Client: Here is the target, C factor, a cell signaling protein from Rhodobacterales: MKRILIFGNSGGIGAAIQKMCIAKGHSVSGLSRSQDGLDLSDENKIVSAIESLDGTFDQIFITTGALVVNAAEPEKTIRQFTSNSAIDQFVTNAVGPTLILKHIKRLIDKNSNCFIGVLSARVGSIGDNNLGGWYSYRAAKAALNQYIRTTAIEYARSFPNLTCVAIHPGTVKTNFTKKYLGRHPAVSPEDASKNILGLANSLKPESSGQFFDWDRKTVPW

And the starting minibinder: LEKLLKAKNGEEFKEEFEEFIKEYEEIFSIIYDIAMEIEMYVGDNFSKASKEKQKEFKELMEVVYEIIRKGYEIEDLLYDIKDSLD

Predicted structure:
């Protein structure tokens, strides 16, 4: 039996991870905006949500994030770029997950293996960016990748058995992504959760600070 | 275009041209969304595909990126023309 913590457990991928972990007989704790006041724009609310948790966890999944933030659609040209929408994207998709990483430190057992998986996106890869567009989302996910790597480097000094990685979960059909994927074929949240749990069970501390896709392939920065 | 060709003075022409640009941007936005969907599909399926399929994916993406580049080039030229009307 493993102790599992899921941030964003009411969302598509997060809910699927929770359901699968419960079915496998694991102990699952979940934090969401609607149930626990987990507001990524407010550090005090992040702290308050985390304060309800006791003990340490074997696997922690940060499944938060959104393609559309405050009704702002992804930009397709520089003319559509605005300060407000860019800041909103950065808060939700980069800063918020990093504040979660900051405040879960006490939930990591120094003497045990721990996996932390943070949902990122391939479109955040600078090396793979050929299409352009989606200014704010791409930038926020790239920044998130940097925050994850920097945190992993720092936490390795205190937690030698920690694996902390960024994950591109694939194109997953959820209520949020369905609106913006058109007719693009997507994997189910159930298949995505299976792949993410596979990473959690197979990746080791040597992989900490890396960026993986769902198939355990590294994604270029 | 019909309204653009029937403009009676420079101010009316500029107004109709700006509307034409907005129409182009709406169409190109749809093309961009399709390109993003294709790119996501290719990205998710590339590594598990055969070498032959990978070559087909690369050829597809080259065409998709060229279409998008040309679409932006058209947009840039339209704005250059609009700016010259001042």

How does it sit?

Consultant: All structures and binding changes here are computational predictions, not observations. The binder's second helix lies across the target's loops, with Tyr32 against target Lys76 and the stretch from Leu131 to Trp134. Binder Asp33 forms a salt bridge with target Lys76, and binder Asp44 hydrogen-bonds to target His168 and Thr171. The third helix meets target Asn130, Leu131, Lys76, Thr77 and Arg79.

Client: The first trial makes Y32K and K48L in the second helix. Besides packing, Tyr32 hydrogen-bonds to the target's Gly132 backbone; Lys48 rests on target Trp214. What's the verdict?

Consultant: Unfavourable, with far weaker predicted binding. No reliable pose emerges, so new contacts are unknown. Losing the broad aromatic ring may matter, but the edits can't be separated.

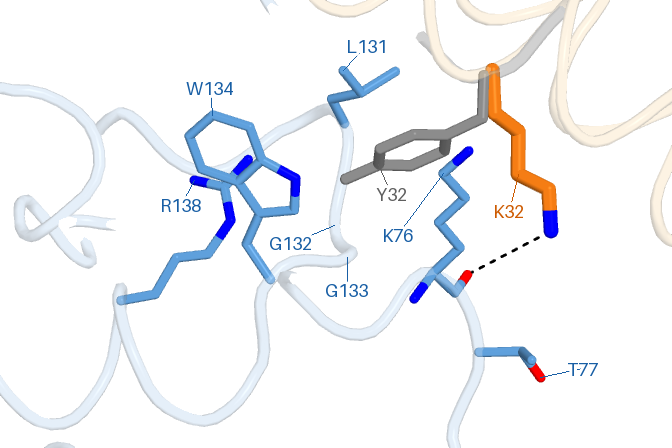
Y32K near target Lys76 and Leu131 to Trp134, with the old side chain gray, the new one orange and target residues blue. These views use one predicted model apiece and draw its polar contacts as dashes; only those that persist from model to model count as bonds in the text.

Client: D44Y alters the partner of target His168 and Thr171, and E75D a third-helix residue salt-bridged to target Arg79. Good idea or bad?

Consultant: Neither; predicted binding holds steady. Tyr44 packs against target Val187 and Trp214, perhaps offsetting the lost hydrogen bonds, and Asp75 keeps the bridge. The starting design remains the current lead.

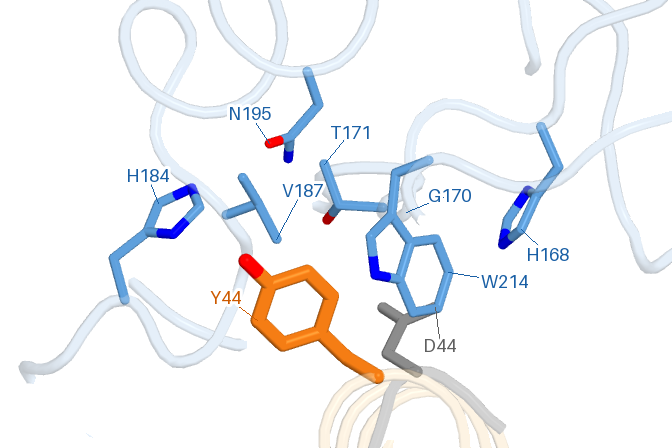
D44Y among target His168, Thr171, Val187 and Trp214.

Client: D33V changes the residue bridging to target Lys76, and D44N the one bonded to target His168 and Thr171. If I order this variant, should it bind better or worse?

Consultant: Far worse, the prediction says, with no dependable pose. Both edits remove a negative charge. Since tyrosine is tolerated at 44, I suspect the lost Lys76 bridge more.

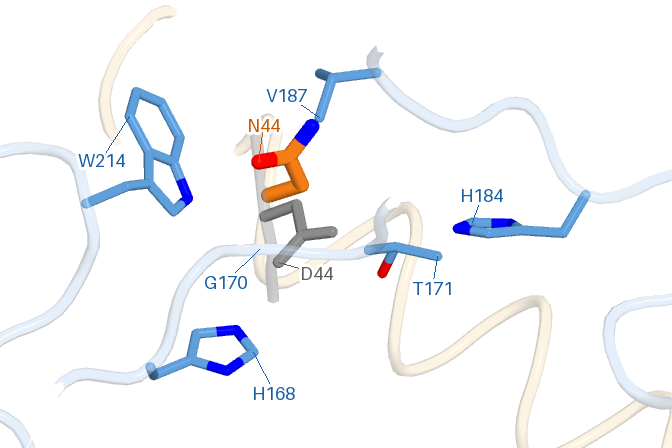
D44N near target His168 and Thr171, with the variant laid onto the earlier design's pose.

Client: Consider E37F and K48E. Second-helix Glu37 touches target Leu181 and His184, and Lys48 touches target Trp214. Is this a gain of binding?

Consultant: No, it's predicted to be neutral. Phe37 lies against target Thr177, Tyr180 and His184. Glu48 bridges to target Lys217 but approaches target Asp215, so attraction and repulsion may cancel.

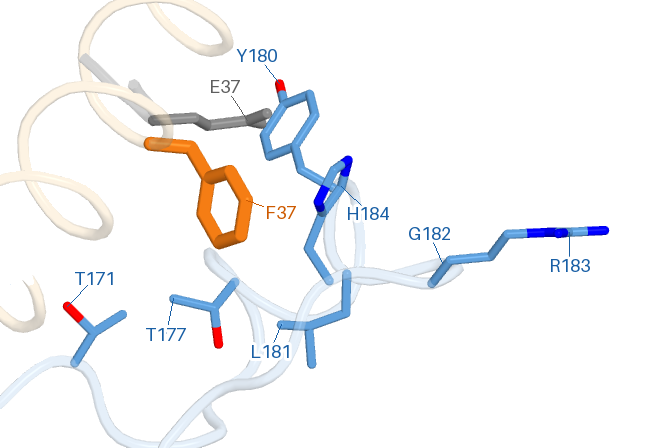
E37F near target Thr177, Tyr180 and His184.

Client: E16K and K70E, in the second and third helices, change residues with no steady target contact. Might this bind more poorly?

Consultant: No; it should bind better, and it becomes the current lead. Neither new residue steadily touches the target. Binder Asp44 gains packing on target Trp214, but the contacts don't explain how these edits help.

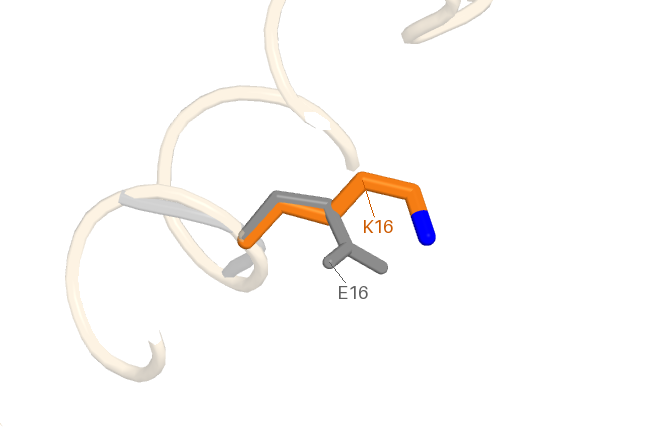
E16K, with the old binder laid onto the new pose and no target residue close enough to draw.

Client: Take I38P and Y72W. Second-helix Ile38 has no steady target contact; third-helix Tyr72 bonds to the target's Lys76 backbone and lies against Lys76 and Thr77. Tell me, better or worse?

Consultant: Worse, as modelled. Trp72 keeps the bond and reaches target Leu131 to Gly133, while Pro38 grazes target Thr177. The pose shifts, and binder Asp44 loses its bond to the target's Thr171 backbone. Proline cannot donate a helical hydrogen bond, so it may distort the helix.

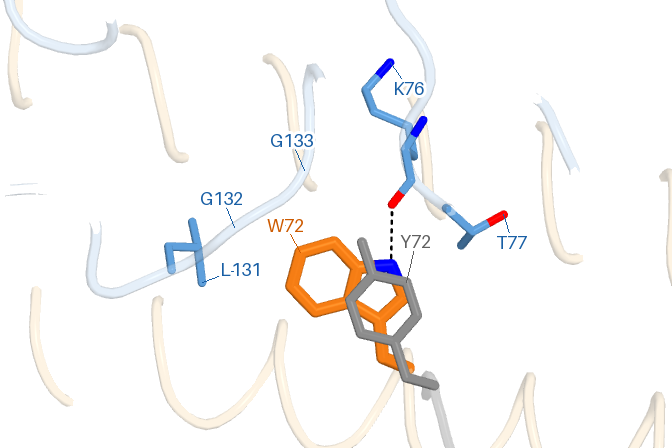
Y72W beside target Lys76, Thr77 and Leu131 to Gly133.

Client: What's the verdict on Y32S with I38F? Tyr32 covers target Lys76 and Leu131 to Trp134, while Ile38 lacks a steady partner.

Consultant: Unfavourable: predicted binding is far weaker, and the pose is unresolved. Serine is probably too small to replace the ring, though Phe38 could contribute.

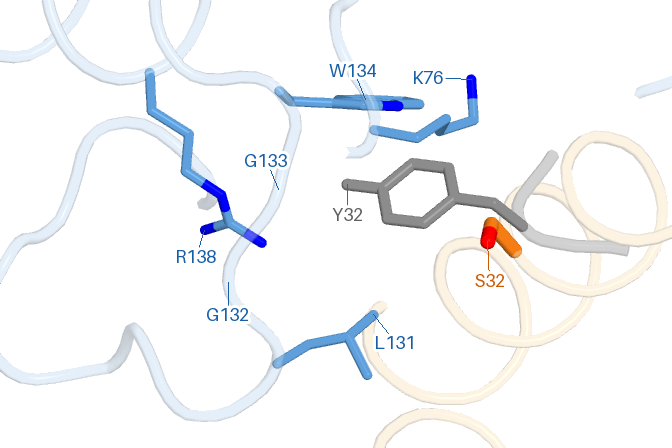
Y32S near target Lys76 and Leu131 to Trp134.

Client: D33W and D44S, good idea or bad? Asp33 pairs with target Lys76; Asp44 contacts target His168, Gly170, Thr171 and Trp214.

Consultant: Bad; predicted binding drops sharply. In a shifted pose, Trp33 meets target Leu67, Trp134, Phe176 and Thr177, while Ser44 retains only Trp214. The new packing apparently cannot replace the lost salt bridge and hydrogen bonds.

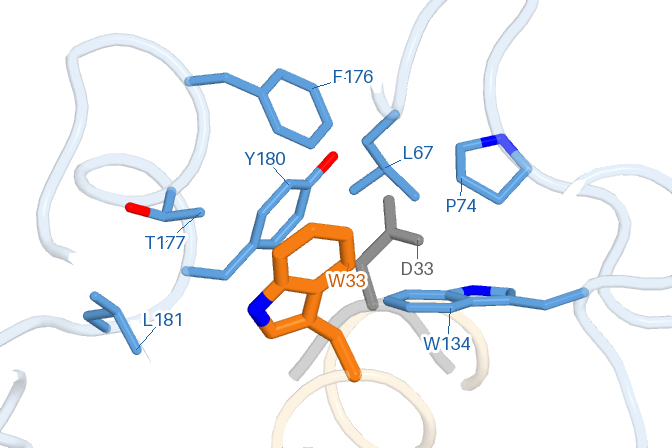
D33W among target Leu67, Trp134, Phe176 and Thr177.

Client: Suppose I order S29T with E37Q. Second-helix Ser29 hydrogen-bonds to target Lys76, and Glu37 has no steady contact in the current lead. Better or worse?

Consultant: Far worse is the expectation. Thr29 only brushes Lys76, Gln37 rests on target Thr177, and binder Asp44 loses target Trp214. The missing hydrogen bond or the missing charge could be responsible.

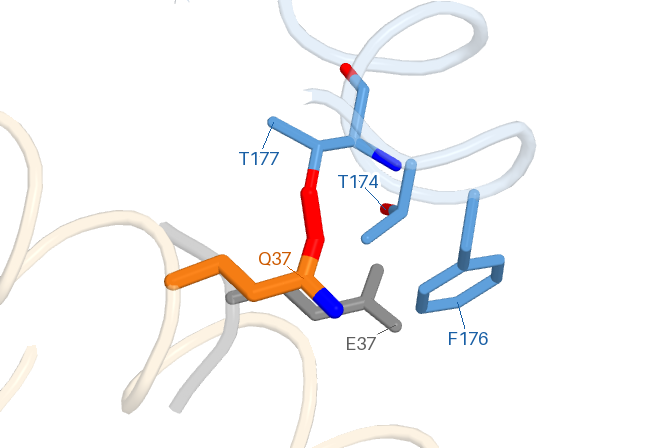
E37Q near target Thr174, Phe176 and Thr177.

Client: Does E37S with E39L count as a gain? Glu37 has no steady partner, and nearby Glu39 leans on target Leu131.

Consultant: No, it's predicted to lose binding. Ser37 bonds to the target's Tyr180 backbone and Leu39 still touches Leu131, so the contacts don't explain the drop. Removing negative charge might.

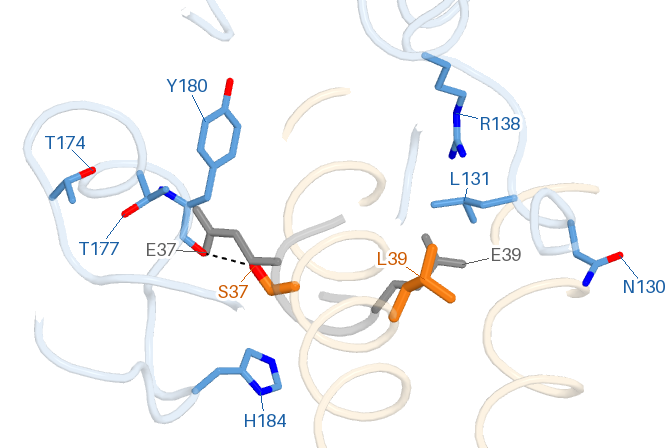
E37S and E39L near target Leu131, Arg138 and Tyr180.

Client: Now Y72W with D76S, both in the third helix. Tyr72 contacts target Lys76 and Thr77; binder Asp76 bridges to target Arg79. Might binding be poorer?

Consultant: No; it should be better, and this becomes the current lead. Trp72 keeps the Lys76 backbone bond and packs against target Thr77 and Gly132, while Ser76 has no steady contact. The larger ring may cover the loop better, though neither edit is isolated. This also points to proline as the earlier problem.

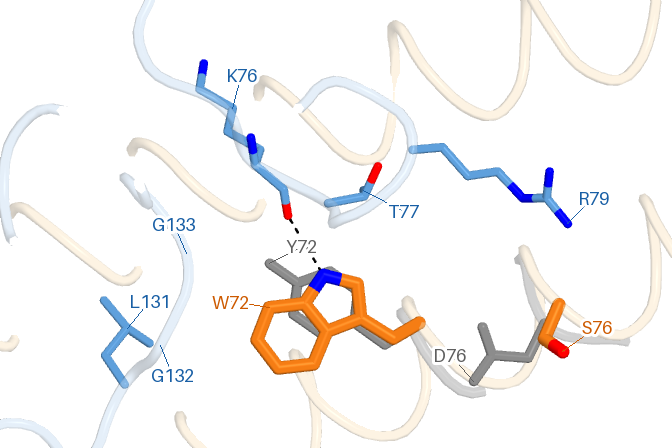
Y72W and D76S near target Lys76, Thr77, Arg79 and Gly132.

Client: Tell me how E39D with W72Y compares. Glu39 touches target Leu131; Trp72 contacts target Lys76, Thr77 and Gly132.

Consultant: Predicted binding looks about equal. Asp39 keeps Leu131, and Tyr72 keeps the backbone bond and Thr77 but loses Gly132. Either ring may serve, or the edits may offset each other. Trp72 stays.

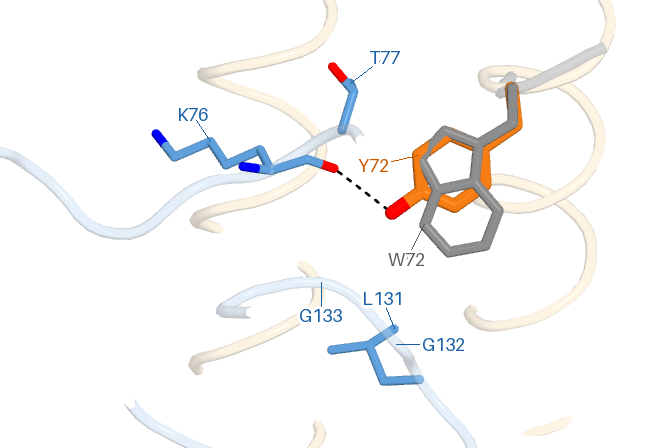
W72Y beside target Lys76, Thr77 and Gly132.

Client: And the verdict on E37Q with E75R? Glu37 has no steady contact, and Glu75 now hydrogen-bonds to target Thr77.

Consultant: Unfavourable, with much weaker predicted binding. Gln37 finds no steady partner. Arg75 keeps the Thr77 bond but puts positive charge beside target Arg79. Repulsion is plausible, although Gln37 also appears in an earlier large loss.

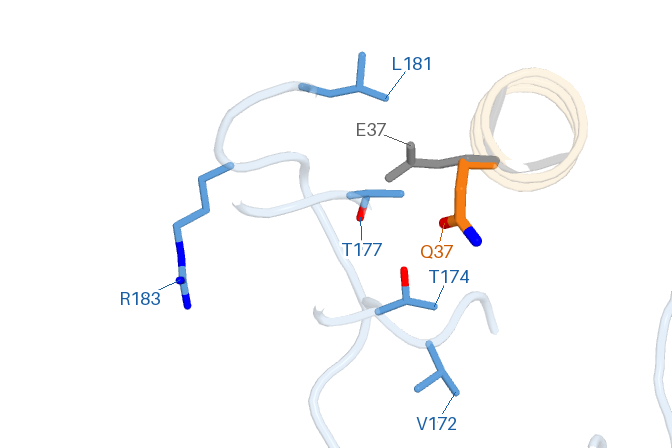
E37Q near target Thr174, Thr177 and Leu181.

Client: Is D44Y with S47E a good idea? Asp44 contacts target His168, Thr171 and Trp214; Ser47, further along that helix, grazes target Lys217.

Consultant: Neither good nor bad; predicted binding holds steady. Tyr44 again trades hydrogen bonds for packing on target Val187 and Trp214, apparently an even exchange. Glu47 touches Lys217 without forming a salt bridge.

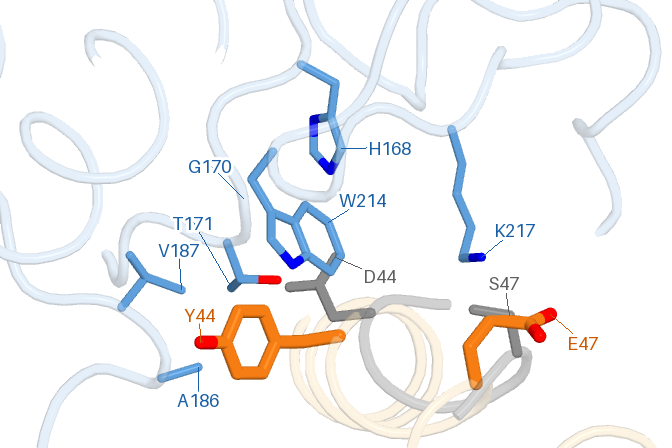
D44Y and S47E near target Val187, Trp214 and Lys217.

Client: What if I order Y32A with Y79N? Tyr32 spans target Lys76 and Leu131 to Trp134, and the binder's third-helix Tyr79 lies against target Arg79.

Consultant: Expect far worse binding. Asn79 still touches Arg79, but Ala32 keeps only Lys76, losing the loop packing and the bond to target Gly132. That seems the likelier cause.

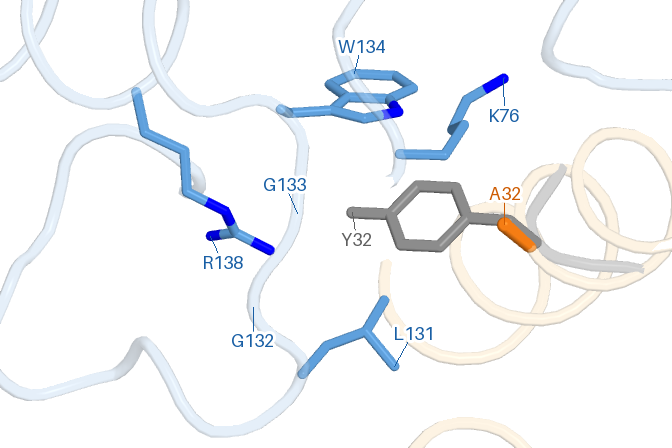
Y32A near target Lys76 and Leu131 to Trp134.

Client: Should E39D with K48S be considered a gain? Glu39 rests on target Leu131, and Lys48 now has no steady contact.

Consultant: Yes, a predicted gain, and it becomes the current lead. Asp39 keeps Leu131, Ser48 skims target Lys217, and binder Glu75 adds packing on target Arg79, though binder Met36 and Met40 lose some packing. Removing positive charge near Lys217 might help, but Glu48 brings no gain in its earlier pairing, so the cause is uncertain.

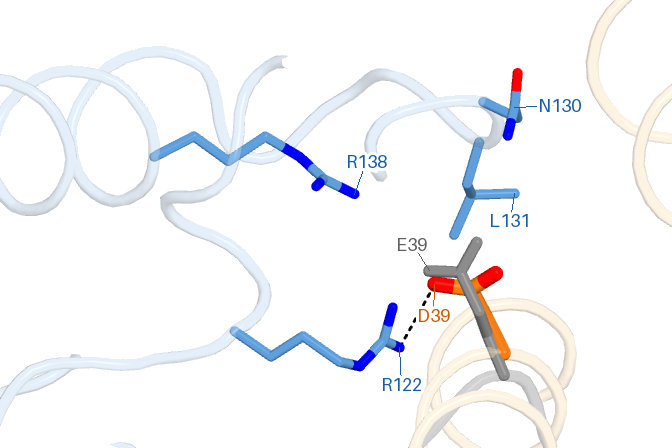
E39D near target Arg122, Asn130, Leu131 and Arg138.

Client: Might Y32L with V64Y bind more poorly? Tyr32 covers target Lys76 and the Gly132 loop; third-helix Val64 just reaches target Leu131.

Consultant: Yes, far poorer binding is expected. Tyr64 packs against Leu131, but Leu32 retains only Lys76. A hydrophobic side chain alone seems insufficient without tyrosine's flat ring and hydrogen-bonding hydroxyl.

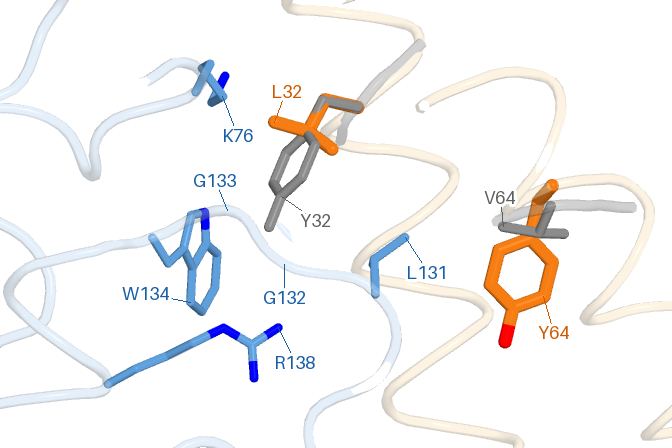
Y32L and V64Y near target Lys76 and Leu131 to Trp134.

Client: Tell me whether Y41Q with Y79F is better or worse. Second-helix Tyr41 sits on target Pro185, and binder Tyr79 on target Arg79.

Consultant: Neither; predicted binding is about equal. Gln41 bonds to the Pro185 backbone, and Phe79 still lies against Arg79, suggesting that this hydroxyl is dispensable. Neither edit is kept.

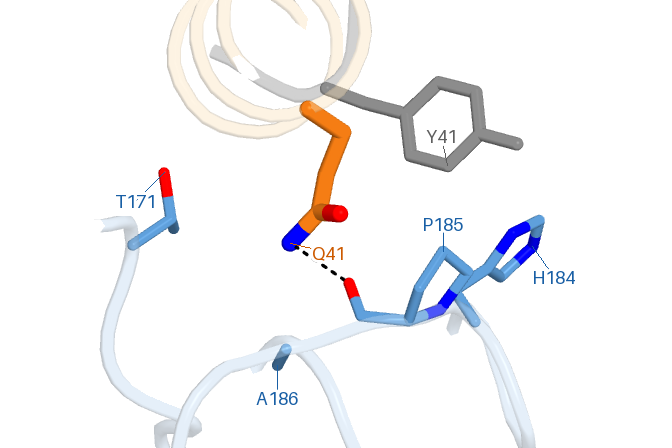
Y41Q near target His184, Pro185 and Ala186.

Client: Which design comes out best overall?

Consultant: The one carrying E16K, E39D, K48S, K70E, Y72W and D76S. It has a confidently modelled interface and is predicted to bind far better than the start.

Its sequence is: LEKLLKAKNGEEFKEKFEEFIKEYEEIFSIIYDIAMEIDMYVGDNFSSASKEKQKEFKELMEVVYEIIREGWEIESLLYDIKDSLD

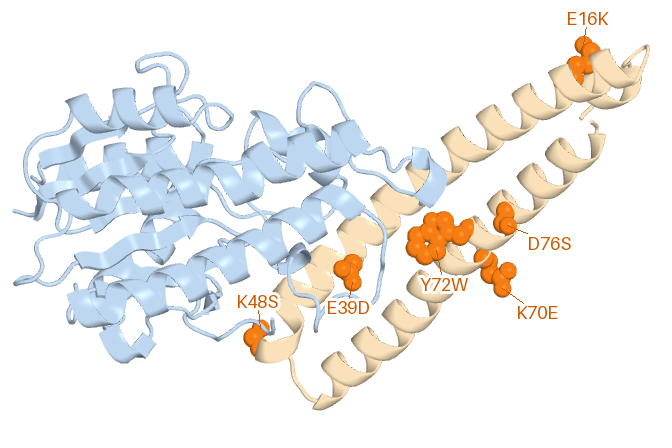
The whole final complex, with the target pale blue, the binder pale orange and side chains that differ from the start as orange spheres.

Client: So what does this target want from a binder?

Consultant: The predictions most consistently favor Tyr32, covering target Lys76 and Leu131 to Trp134 and bonding to the Gly132 backbone. Every replacement accompanies a large loss, though always alongside another edit. They also favor small, polar Ser29 and acidic Asp33 facing target Lys76, and tryptophan or tyrosine at 72, bonded to that lysine's backbone.

Near target Arg79, they favor an acid at binder position 75 and an aromatic ring at 79. Binder Met36, Asp39, Tyr65 and Ile68 surround target Leu131, with either acid acceptable at 39. Position 44 accepts aspartate's hydrogen bonds or tyrosine's packing, and 41 accepts tyrosine or glutamine. The best design has a small, neutral residue at 48.

The predictions argue against replacing Tyr32 or Asp33, putting proline within the second helix, or placing positive charge beside target Arg79. Be wary too of glutamine or serine at 37, leucine at 39, and asparagine or serine at 44, all of which appear only in pairs predicted to bind worse.